Scientist: The target is the glycine cleavage system H protein: MARVNLFFSKDHEWLRVEGDIAVVGITDYAQHELGDVVYVDLPPVGKELKKGDSGANIESVKAVSDVYAPVSGKIVEVNQNLSNTPVLINQEPFAAGWIFKISMTQTSELQELMDEKKYDEYLKGIAGE

The starting minibinder is: SDDEVERFFREFLRALRRARGNPARLFRVLVRFYRRARENFPGNPRAIRRLRRLFIRAYEELR

Folding the sequences together gives this model.
């Protein structure tokens, strides 16, 4: 599988870089921990976020969790399919379950994120605890 | 209003009963009514908490 500039945060967001745009969702680990998603509070297009701001909110059967912006930027698109079919986050977290797209304003912030190998190691560390 | 909230929950529970025995239908009912509650009662956290309790109870009966 070709690398598509996939990055991960410690809060279990993934980020795929497509030019100046970052596509954001939550990881397979995160969706498993949340359980079946029933509602997604999507941000308005045009909202400006700094790294670490809450961009969206996910409500599952068992929990409510923020989706934090892994990088600073402006929301340019949201996944409207999640309004009727929020379980796409559980079924296809890296594909149809994407949540929002950010036009990045500070691409140097990508250096603070983990690649897939580092994220897998990070997961092993928290699973041992 | 309180009357609107109580009518909503009567409708919700009736829909849950009709979907009993069919997990996929039950989950779709739960998602649909959750969205309606968030849209119709955004300033009523008690209604949202009540919805979540009933939602979780109905969901756990599937397991």
């Amino acid at each position: 599988m070709a690398r598509v500039n996939l990055f991960f945060s410690k809060d279990h967001e993934w980020l795929r870089v497509e030019g100046d745009i970052a596509v954001v969702g939550i990881t397979d680990y995160a969706q498993h921990e949340l359980g079946d998603v029933v509602y997604v509070d999507l941000p308005p297009v045009g909202k400006e976020l700094k790294k670490g701001d809450s961009g969206a909110n996910i409500e599952s059967v068992k929990a409510v969790s923020d989706v934090y912006a892994p990088v600073s930027g402006k929301i340019v698109e949201v996944n409207q399919n999640l309004s009727n079919t929020p379980v796409l986050i559980n079924q296809e977290p890296f594909a149809a379950g994407w949540i929002f797209k950010i036009s990045m304003t500070q691409t140097s912030e990508l250096q603070e994120l983990m690649d897939e190998k580092k994220y897998d190691e990070y997961l092993k560390g928290i699973a041992g605890e | 209003s309180d009357d609107e909230v109580e009518r909503f929950f009567r409708e919700f529970l009736r829909a849950l009963r009709r979907a009993r025995g069919n997990p996929a239908r039950l989950f779709r009912v739960l998602v649909r009514f959750y969205r309606r509650a968030r849209e119709n009662f955004p300033g009523n956290p008690r209604a949202i908490r009540r919805l979540r309790r009933l939602f979780i109870r109905a969901y756990e009966e599937l397991r």

Colleague: All the structures and effects we discuss are computed predictions, not measurements, and real binding may differ.

Scientist: What happens in the first round, with phenylalanine in place of the binder's Tyr59?

Colleague: That variant is predicted to bind worse than the starting design. Tyr59, in helix 3, has no consistent contact with the target, yet removing its hydroxyl leaves the binder without a reliable placement. The contacts don't explain why.

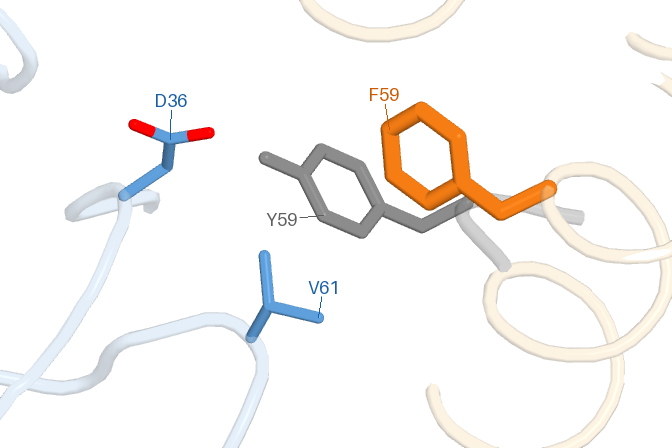
Phenylalanine (orange) in place of binder Tyr59 (gray), overlaid on the earlier pose, with target Asp36 and Val61 in blue. Here and below, any dashes link polar atoms that lie close in one sampled model; some don't hold up in repeat predictions, and the text doesn't count them.

Scientist: What about aspartate in place of Tyr34, in the binder's helix 2?

Colleague: Predicted binding is worse. The tyrosine rests against the target's Val38, Tyr39 and Glu59 and hydrogen bonds to that glutamate. With aspartate, no clear bound arrangement emerges. It is probably too short and polar to cover this patch, and its charge may repel Glu59.

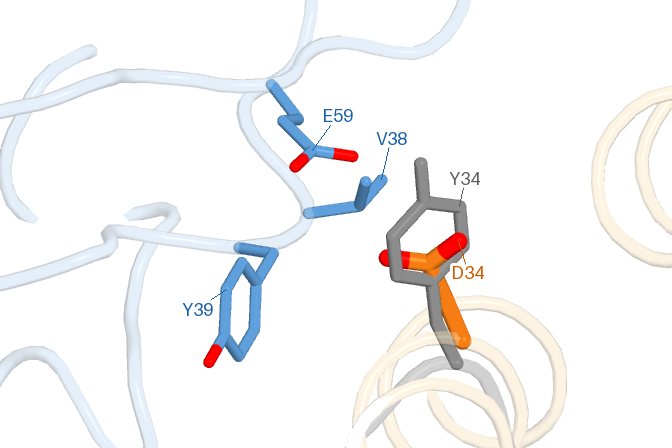
Aspartate in place of binder Tyr34, overlaid on the earlier pose, with target Val38, Tyr39 and Glu59.

Scientist: Suppose the binder takes alanine in place of Val31, leucine in place of Tyr34 and leucine in place of Ile56?

Colleague: The combination is expected to bind worse. Originally, Val31 in helix 2 touches the target's Val38 and Pro86, Tyr34 covers the neighboring patch, and Ile56 in helix 3 meets the target's Val61. The variant's docking is uncertain. Reshaping these side chains may spoil the fit, but no single edit can be blamed.

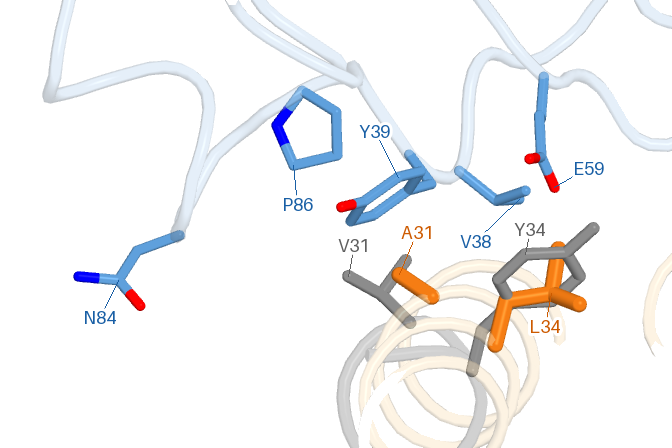
Leucine in place of binder Tyr34 and alanine in place of Val31, with target Val38, Tyr39, Glu59, Asn84 and Pro86.

Scientist: And asparagine in place of the binder's Phe27, with glycine in place of Phe55 and arginine in place of Tyr59?

Colleague: This set is also predicted to bind worse, with no dependable position on the target. Phe27 in helix 2 normally lies against the target's Asp36, Val38, Val61 and Val87, and Phe55 in helix 3 also reaches Val61, while Tyr59 has no lasting partner. Losing the rings could strip away nonpolar contact, and glycine may loosen the helix, though these effects can't be separated.

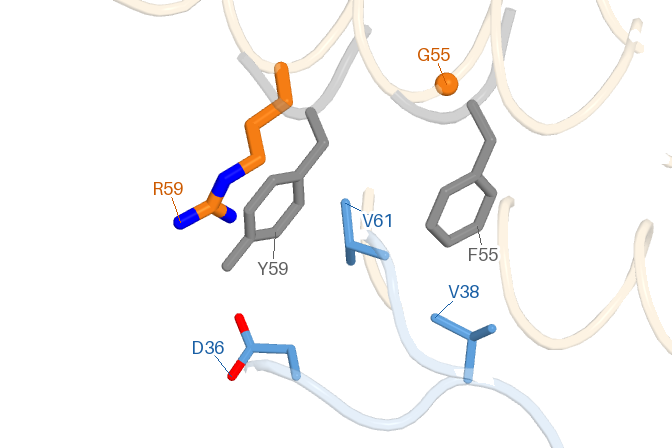
Arginine in place of binder Tyr59 and glycine in place of Phe55, overlaid on the earlier pose, with target Asp36, Val38 and Val61.

Scientist: How does glutamine in place of the binder's Tyr59 fare alone?

Colleague: Worse, by the prediction, so the starting sequence remains the working design. Where the variant would sit is unclear. Neither a plain ring nor a polar amide stands in for tyrosine, which hints at a role beyond direct target contact.

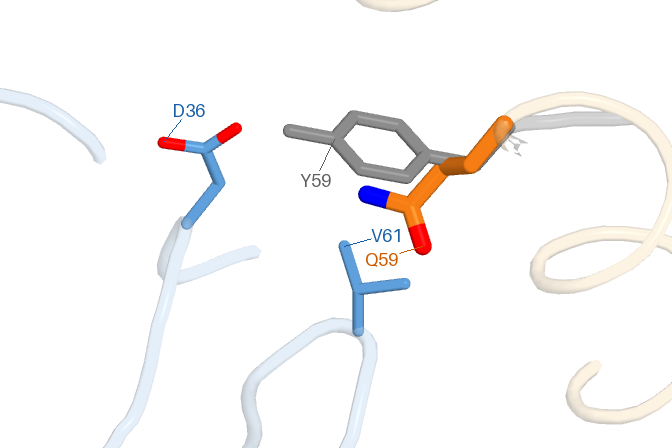
Glutamine in place of binder Tyr59, overlaid on the earlier pose, with target Asp36 and Val61.

Scientist: What does methionine in place of the binder's Tyr34 do?

Colleague: It is predicted to bind better, and this becomes the working design. Methionine keeps the contacts with the target's Val38 and Tyr39 but gives up those with Glu59. Meanwhile, the binder's Arg52 gains a salt bridge to Glu59 and loses its hydrogen bond to the backbone of the target's Val61. A flexible nonpolar chain may cover the patch while leaving the glutamate freer to pair with arginine.

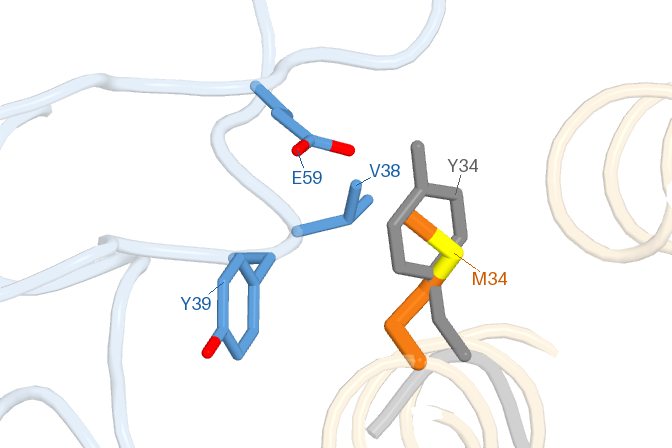
Methionine in place of binder Tyr34, with target Val38, Tyr39 and Glu59.

Scientist: Next door in the binder's helix 2, what about glutamate in place of Arg35?

Colleague: Modelled binding is far worse. The arginine donates hydrogen bonds to the target's Asn84 and the backbone of its Ser83, whereas the variant has no convincing bound position. Glutamate is shorter and cannot donate those bonds, and its charge probably suits this acidic target poorly.

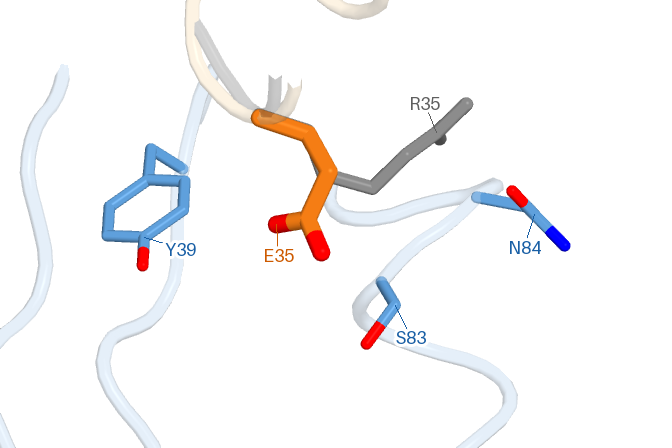
Glutamate in place of binder Arg35, with target Tyr39, Ser83 and Asn84.

Scientist: And arginine in place of Ala37, on the same binder helix?

Colleague: This one is predicted to bind better, so the edit joins Met34 in the working design. Alanine makes no regular target contact, but arginine reaches the target's Glu59 and forms a salt bridge, a plausible source of the gain. Elsewhere, the binder's Met34, Arg35 and Arg52 pick up contacts with the target's Glu59, Tyr39 and Val64, respectively.

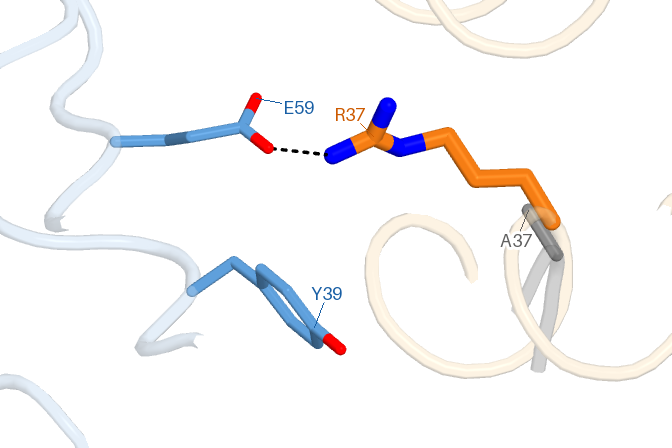
Arginine in place of binder Ala37, with target Tyr39 and Glu59.

Scientist: What comes of glutamate in place of Asp2, in the binder's helix 1?

Colleague: The design is expected to bind far worse. Asp2 has no stable target contact, and glutamate only lengthens the side chain while keeping its charge. Even so, the binder's placement becomes unreliable, and the contacts offer no explanation.

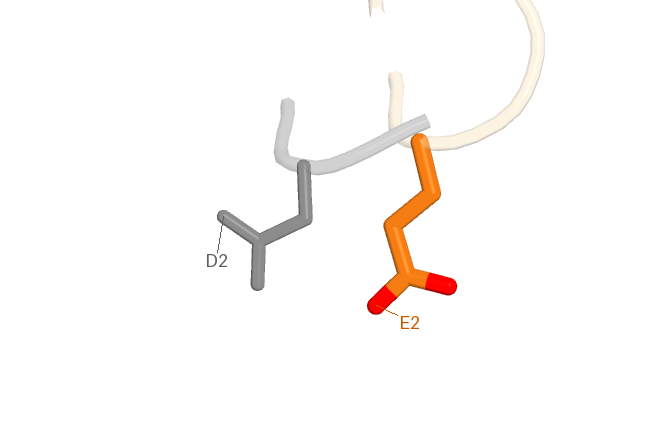
Glutamate in place of binder Asp2, overlaid on the earlier pose, with no target residue close enough to draw.

Scientist: How about glutamate in place of Pro45, in the binder's helix 3?

Colleague: Better binding is predicted, and the edit is carried forward. Neither residue steadily touches the target, although the binder's Arg35 now leans on the target's Ser83. Any benefit is presumably indirect: glutamate near the start of a helix can stabilize it, and might pair with the binder's nearby arginines.

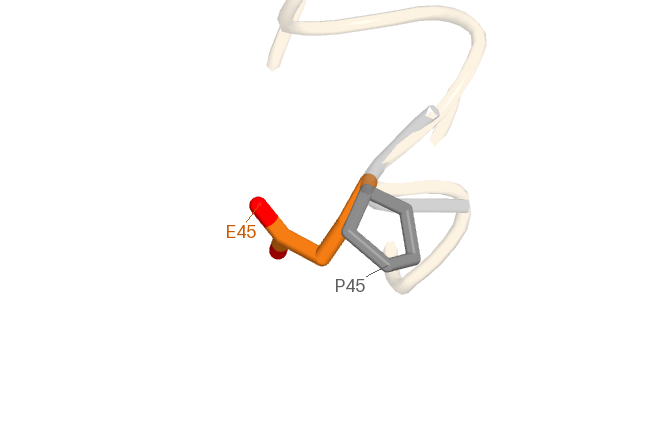
Glutamate in place of binder Pro45, with no target residue close enough to draw.

Scientist: What does the round with isoleucine in place of the binder's Arg35 show?

Colleague: That variant is predicted to bind far worse. In the working design, Arg35 lies against the target's Tyr39 and Ser83 and hydrogen bonds to its Asn84. With isoleucine the complex is poorly defined, probably because a short, branched hydrocarbon supplies neither the reach nor the polar tip.

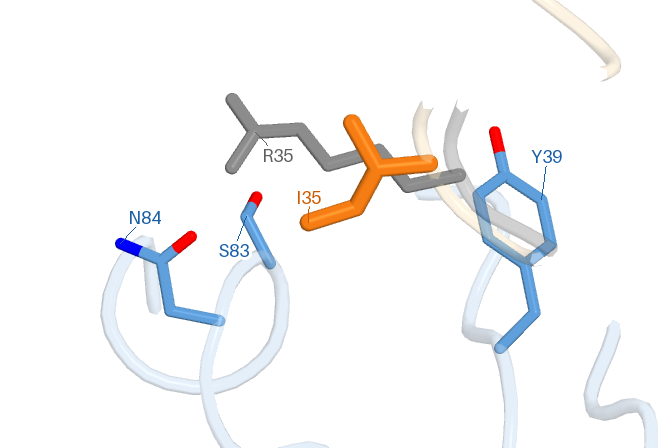
Isoleucine in place of binder Arg35, overlaid on the earlier pose, with target Tyr39, Ser83 and Asn84.

Scientist: And isoleucine in place of the binder's Arg37?

Colleague: Again, computed binding is far worse. Isoleucine finds no lasting partner, the salt bridge to the target's Glu59 disappears, and the binder's Met34 loses touch with that glutamate too. Both contacts are also absent with alanine here, which supports the idea that arginine's length and charge matter.

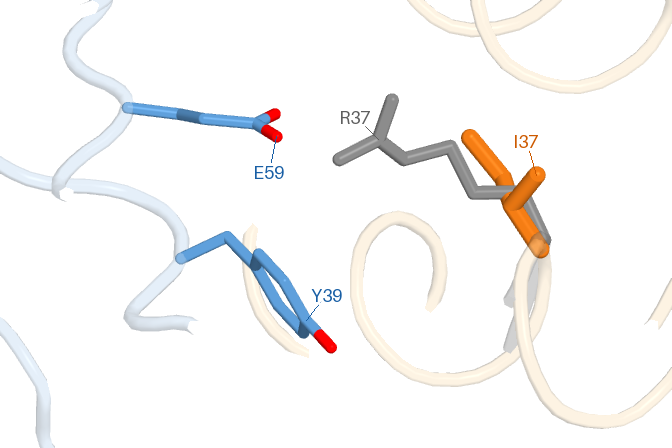
Isoleucine in place of binder Arg37, with target Tyr39 and Glu59.

Scientist: Over in the binder's helix 3, what about tyrosine in place of Arg52?

Colleague: It is expected to bind far worse. Arg52 forms a salt bridge with the target's Glu59, hydrogen bonds to the backbone of its Ser60 and rests on its Val64. The tyrosine variant cannot be placed with confidence. A rigid, neutral ring seems unable to do all those jobs.

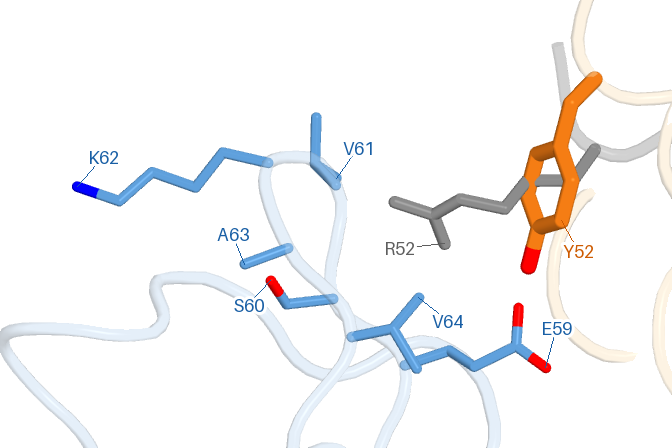
Tyrosine in place of binder Arg52, overlaid on the earlier pose, with target residues Glu59 through Val64.

Scientist: What follows from asparagine in place of the binder's Ile56?

Colleague: Far worse predicted binding. Isoleucine makes a hydrophobic contact with the target's Val61, and with asparagine the docking becomes doubtful. An amide is likely a poor neighbor for valine, whose side chain offers no hydrogen bonds to replace those with water.

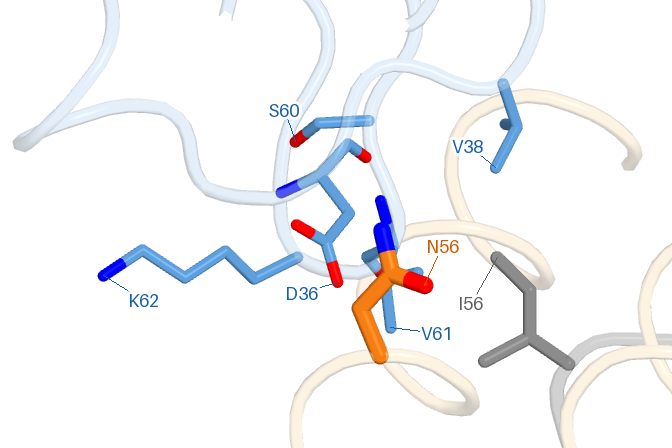
Asparagine in place of binder Ile56, overlaid on the earlier pose, with target Asp36, Val38, Ser60, Val61 and Lys62.

Scientist: How does the binder fare with alanine in place of Arg35?

Colleague: It is predicted to bind far worse and has no settled position. A methyl group can hardly reproduce arginine's contacts with the target's Tyr39, Ser83 and Asn84. Since acidic, branched and small replacements all fall short, the likely common cause is the loss of a long, positive hydrogen bond donor.

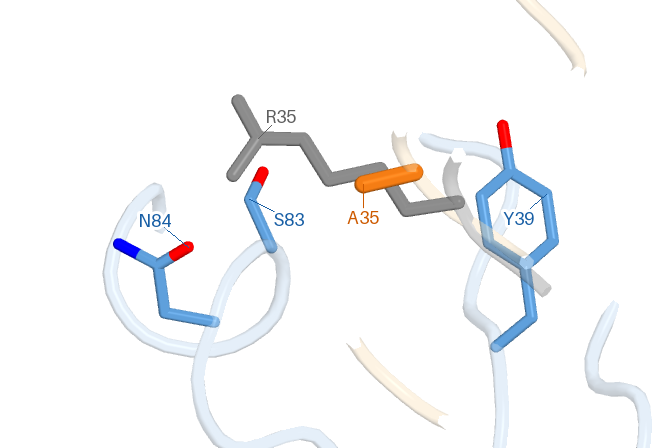
Alanine in place of binder Arg35, overlaid on the earlier pose, with target Tyr39, Ser83 and Asn84.

Scientist: What about isoleucine in place of the binder's Met34?

Colleague: The prediction is for far worse binding. Methionine spreads across the target's Val38, Tyr39 and Glu59, while isoleucine yields no trustworthy arrangement. Both are nonpolar, so shape probably matters. Isoleucine branches next to the backbone and lacks the reach of either methionine or the original tyrosine.

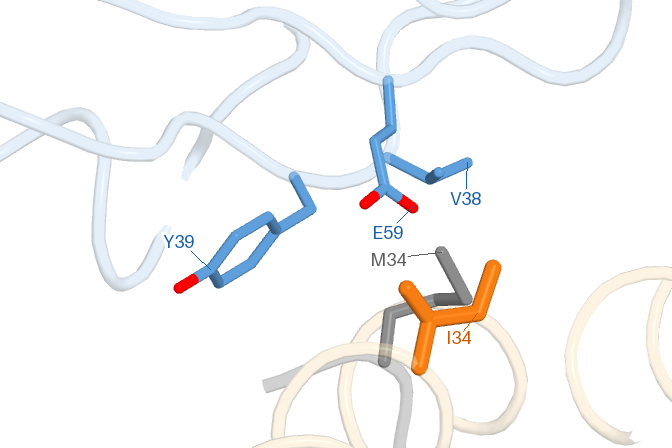
Isoleucine in place of binder Met34, with target Val38, Tyr39 and Glu59.

Scientist: And serine in place of the binder's Ile56?

Colleague: This too is modelled as binding far worse, and how it meets the target is uncertain. Serine has little nonpolar surface to offer the target's Val61. Together with the asparagine result, that suggests the position needs hydrophobic bulk.

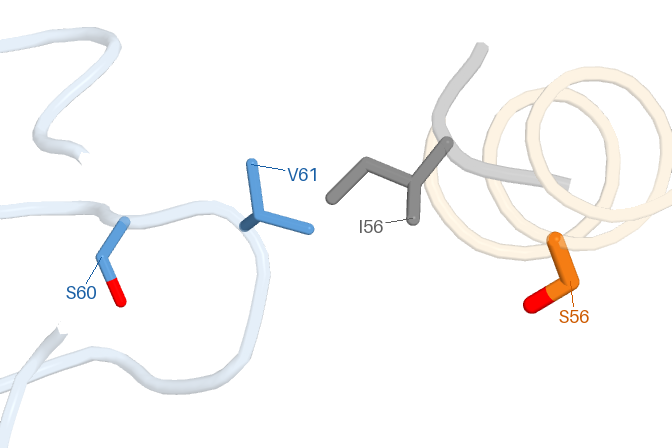
Serine in place of binder Ile56, overlaid on the earlier pose, with target Ser60 and Val61.

Scientist: What happens with leucine in place of the binder's Arg52?

Colleague: Expected binding is far worse, with no clear docking. Leucine might imitate arginine's contact with the target's Val64, but it cannot pair with Glu59 or bond to the Ser60 backbone there. As with tyrosine, the missing charged tip is a likely cause.

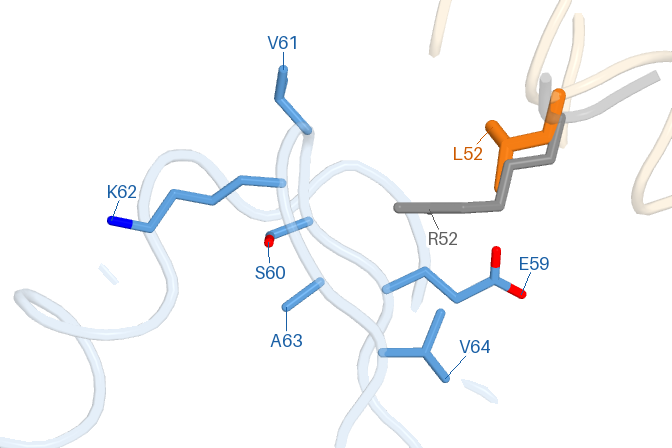
Leucine in place of binder Arg52, overlaid on the earlier pose, with target residues Glu59 through Val64.

Scientist: Suppose the binder takes alanine in place of Arg18, aspartate in place of Asn44 and leucine in place of Glu60?

Colleague: That combination is predicted to bind better, and all three edits enter the working design. Binder positions 18, in helix 1, and 44, in a loop, have no consistent target contact before or after. In helix 3, Glu60 only grazes the target's Val61, whereas leucine sits against it. The binder's Arg35 also stops leaning on the target's Ser83. Fuller nonpolar cover of Val61 is a plausible reason for the gain, but no round isolates that edit.

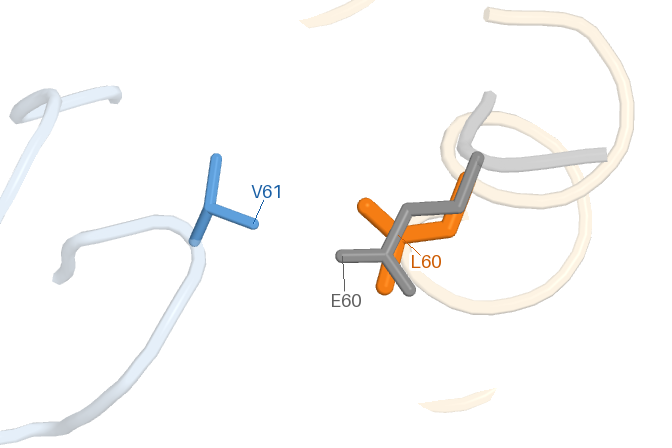
Leucine in place of binder Glu60, with target Val61.

Scientist: Which design comes out best overall?

Colleague: That one, which is predicted to bind far better than the start and has a confidently modelled interface. It carries Ala18, Met34, Arg37, Asp44, Glu45 and Leu60: SDDEVERFFREFLRALRAARGNPARLFRVLVRFMRRRRENFPGDERAIRRLRRLFIRAYLELR

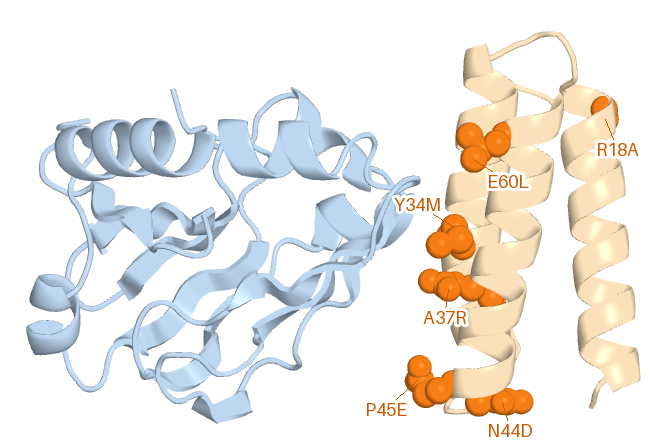
The whole final complex, with the target in pale blue, the binder in pale orange and side chains that differ from the start as orange spheres.

Scientist: So what does this target want from a binder?

Colleague: The predictions favor nonpolar cover for the target's valines, with arginines alongside. On the binder's helix 2, Phe27, Leu30, Val31 and Met34 gather around the target's Val38, and long, flexible methionine is the best of the residues tried at 34. On helix 3, Ile56 and Leu60 supply hydrophobic bulk against the target's Val61.

The target's Glu59 takes salt bridges from the binder's Arg37, Arg38 and Arg52, the last of which also reaches the target's Ser60 backbone and Val64. The binder's Arg35 spans the target's Tyr39 and Asn84.

The predictions disfavor replacing the binder's arginines at 35, 37 or 52, putting aspartate or isoleucine at 34, or making 56 small and polar. They also favor keeping its Asp2 and Tyr59, so a residue without steady target contact is not necessarily free to change.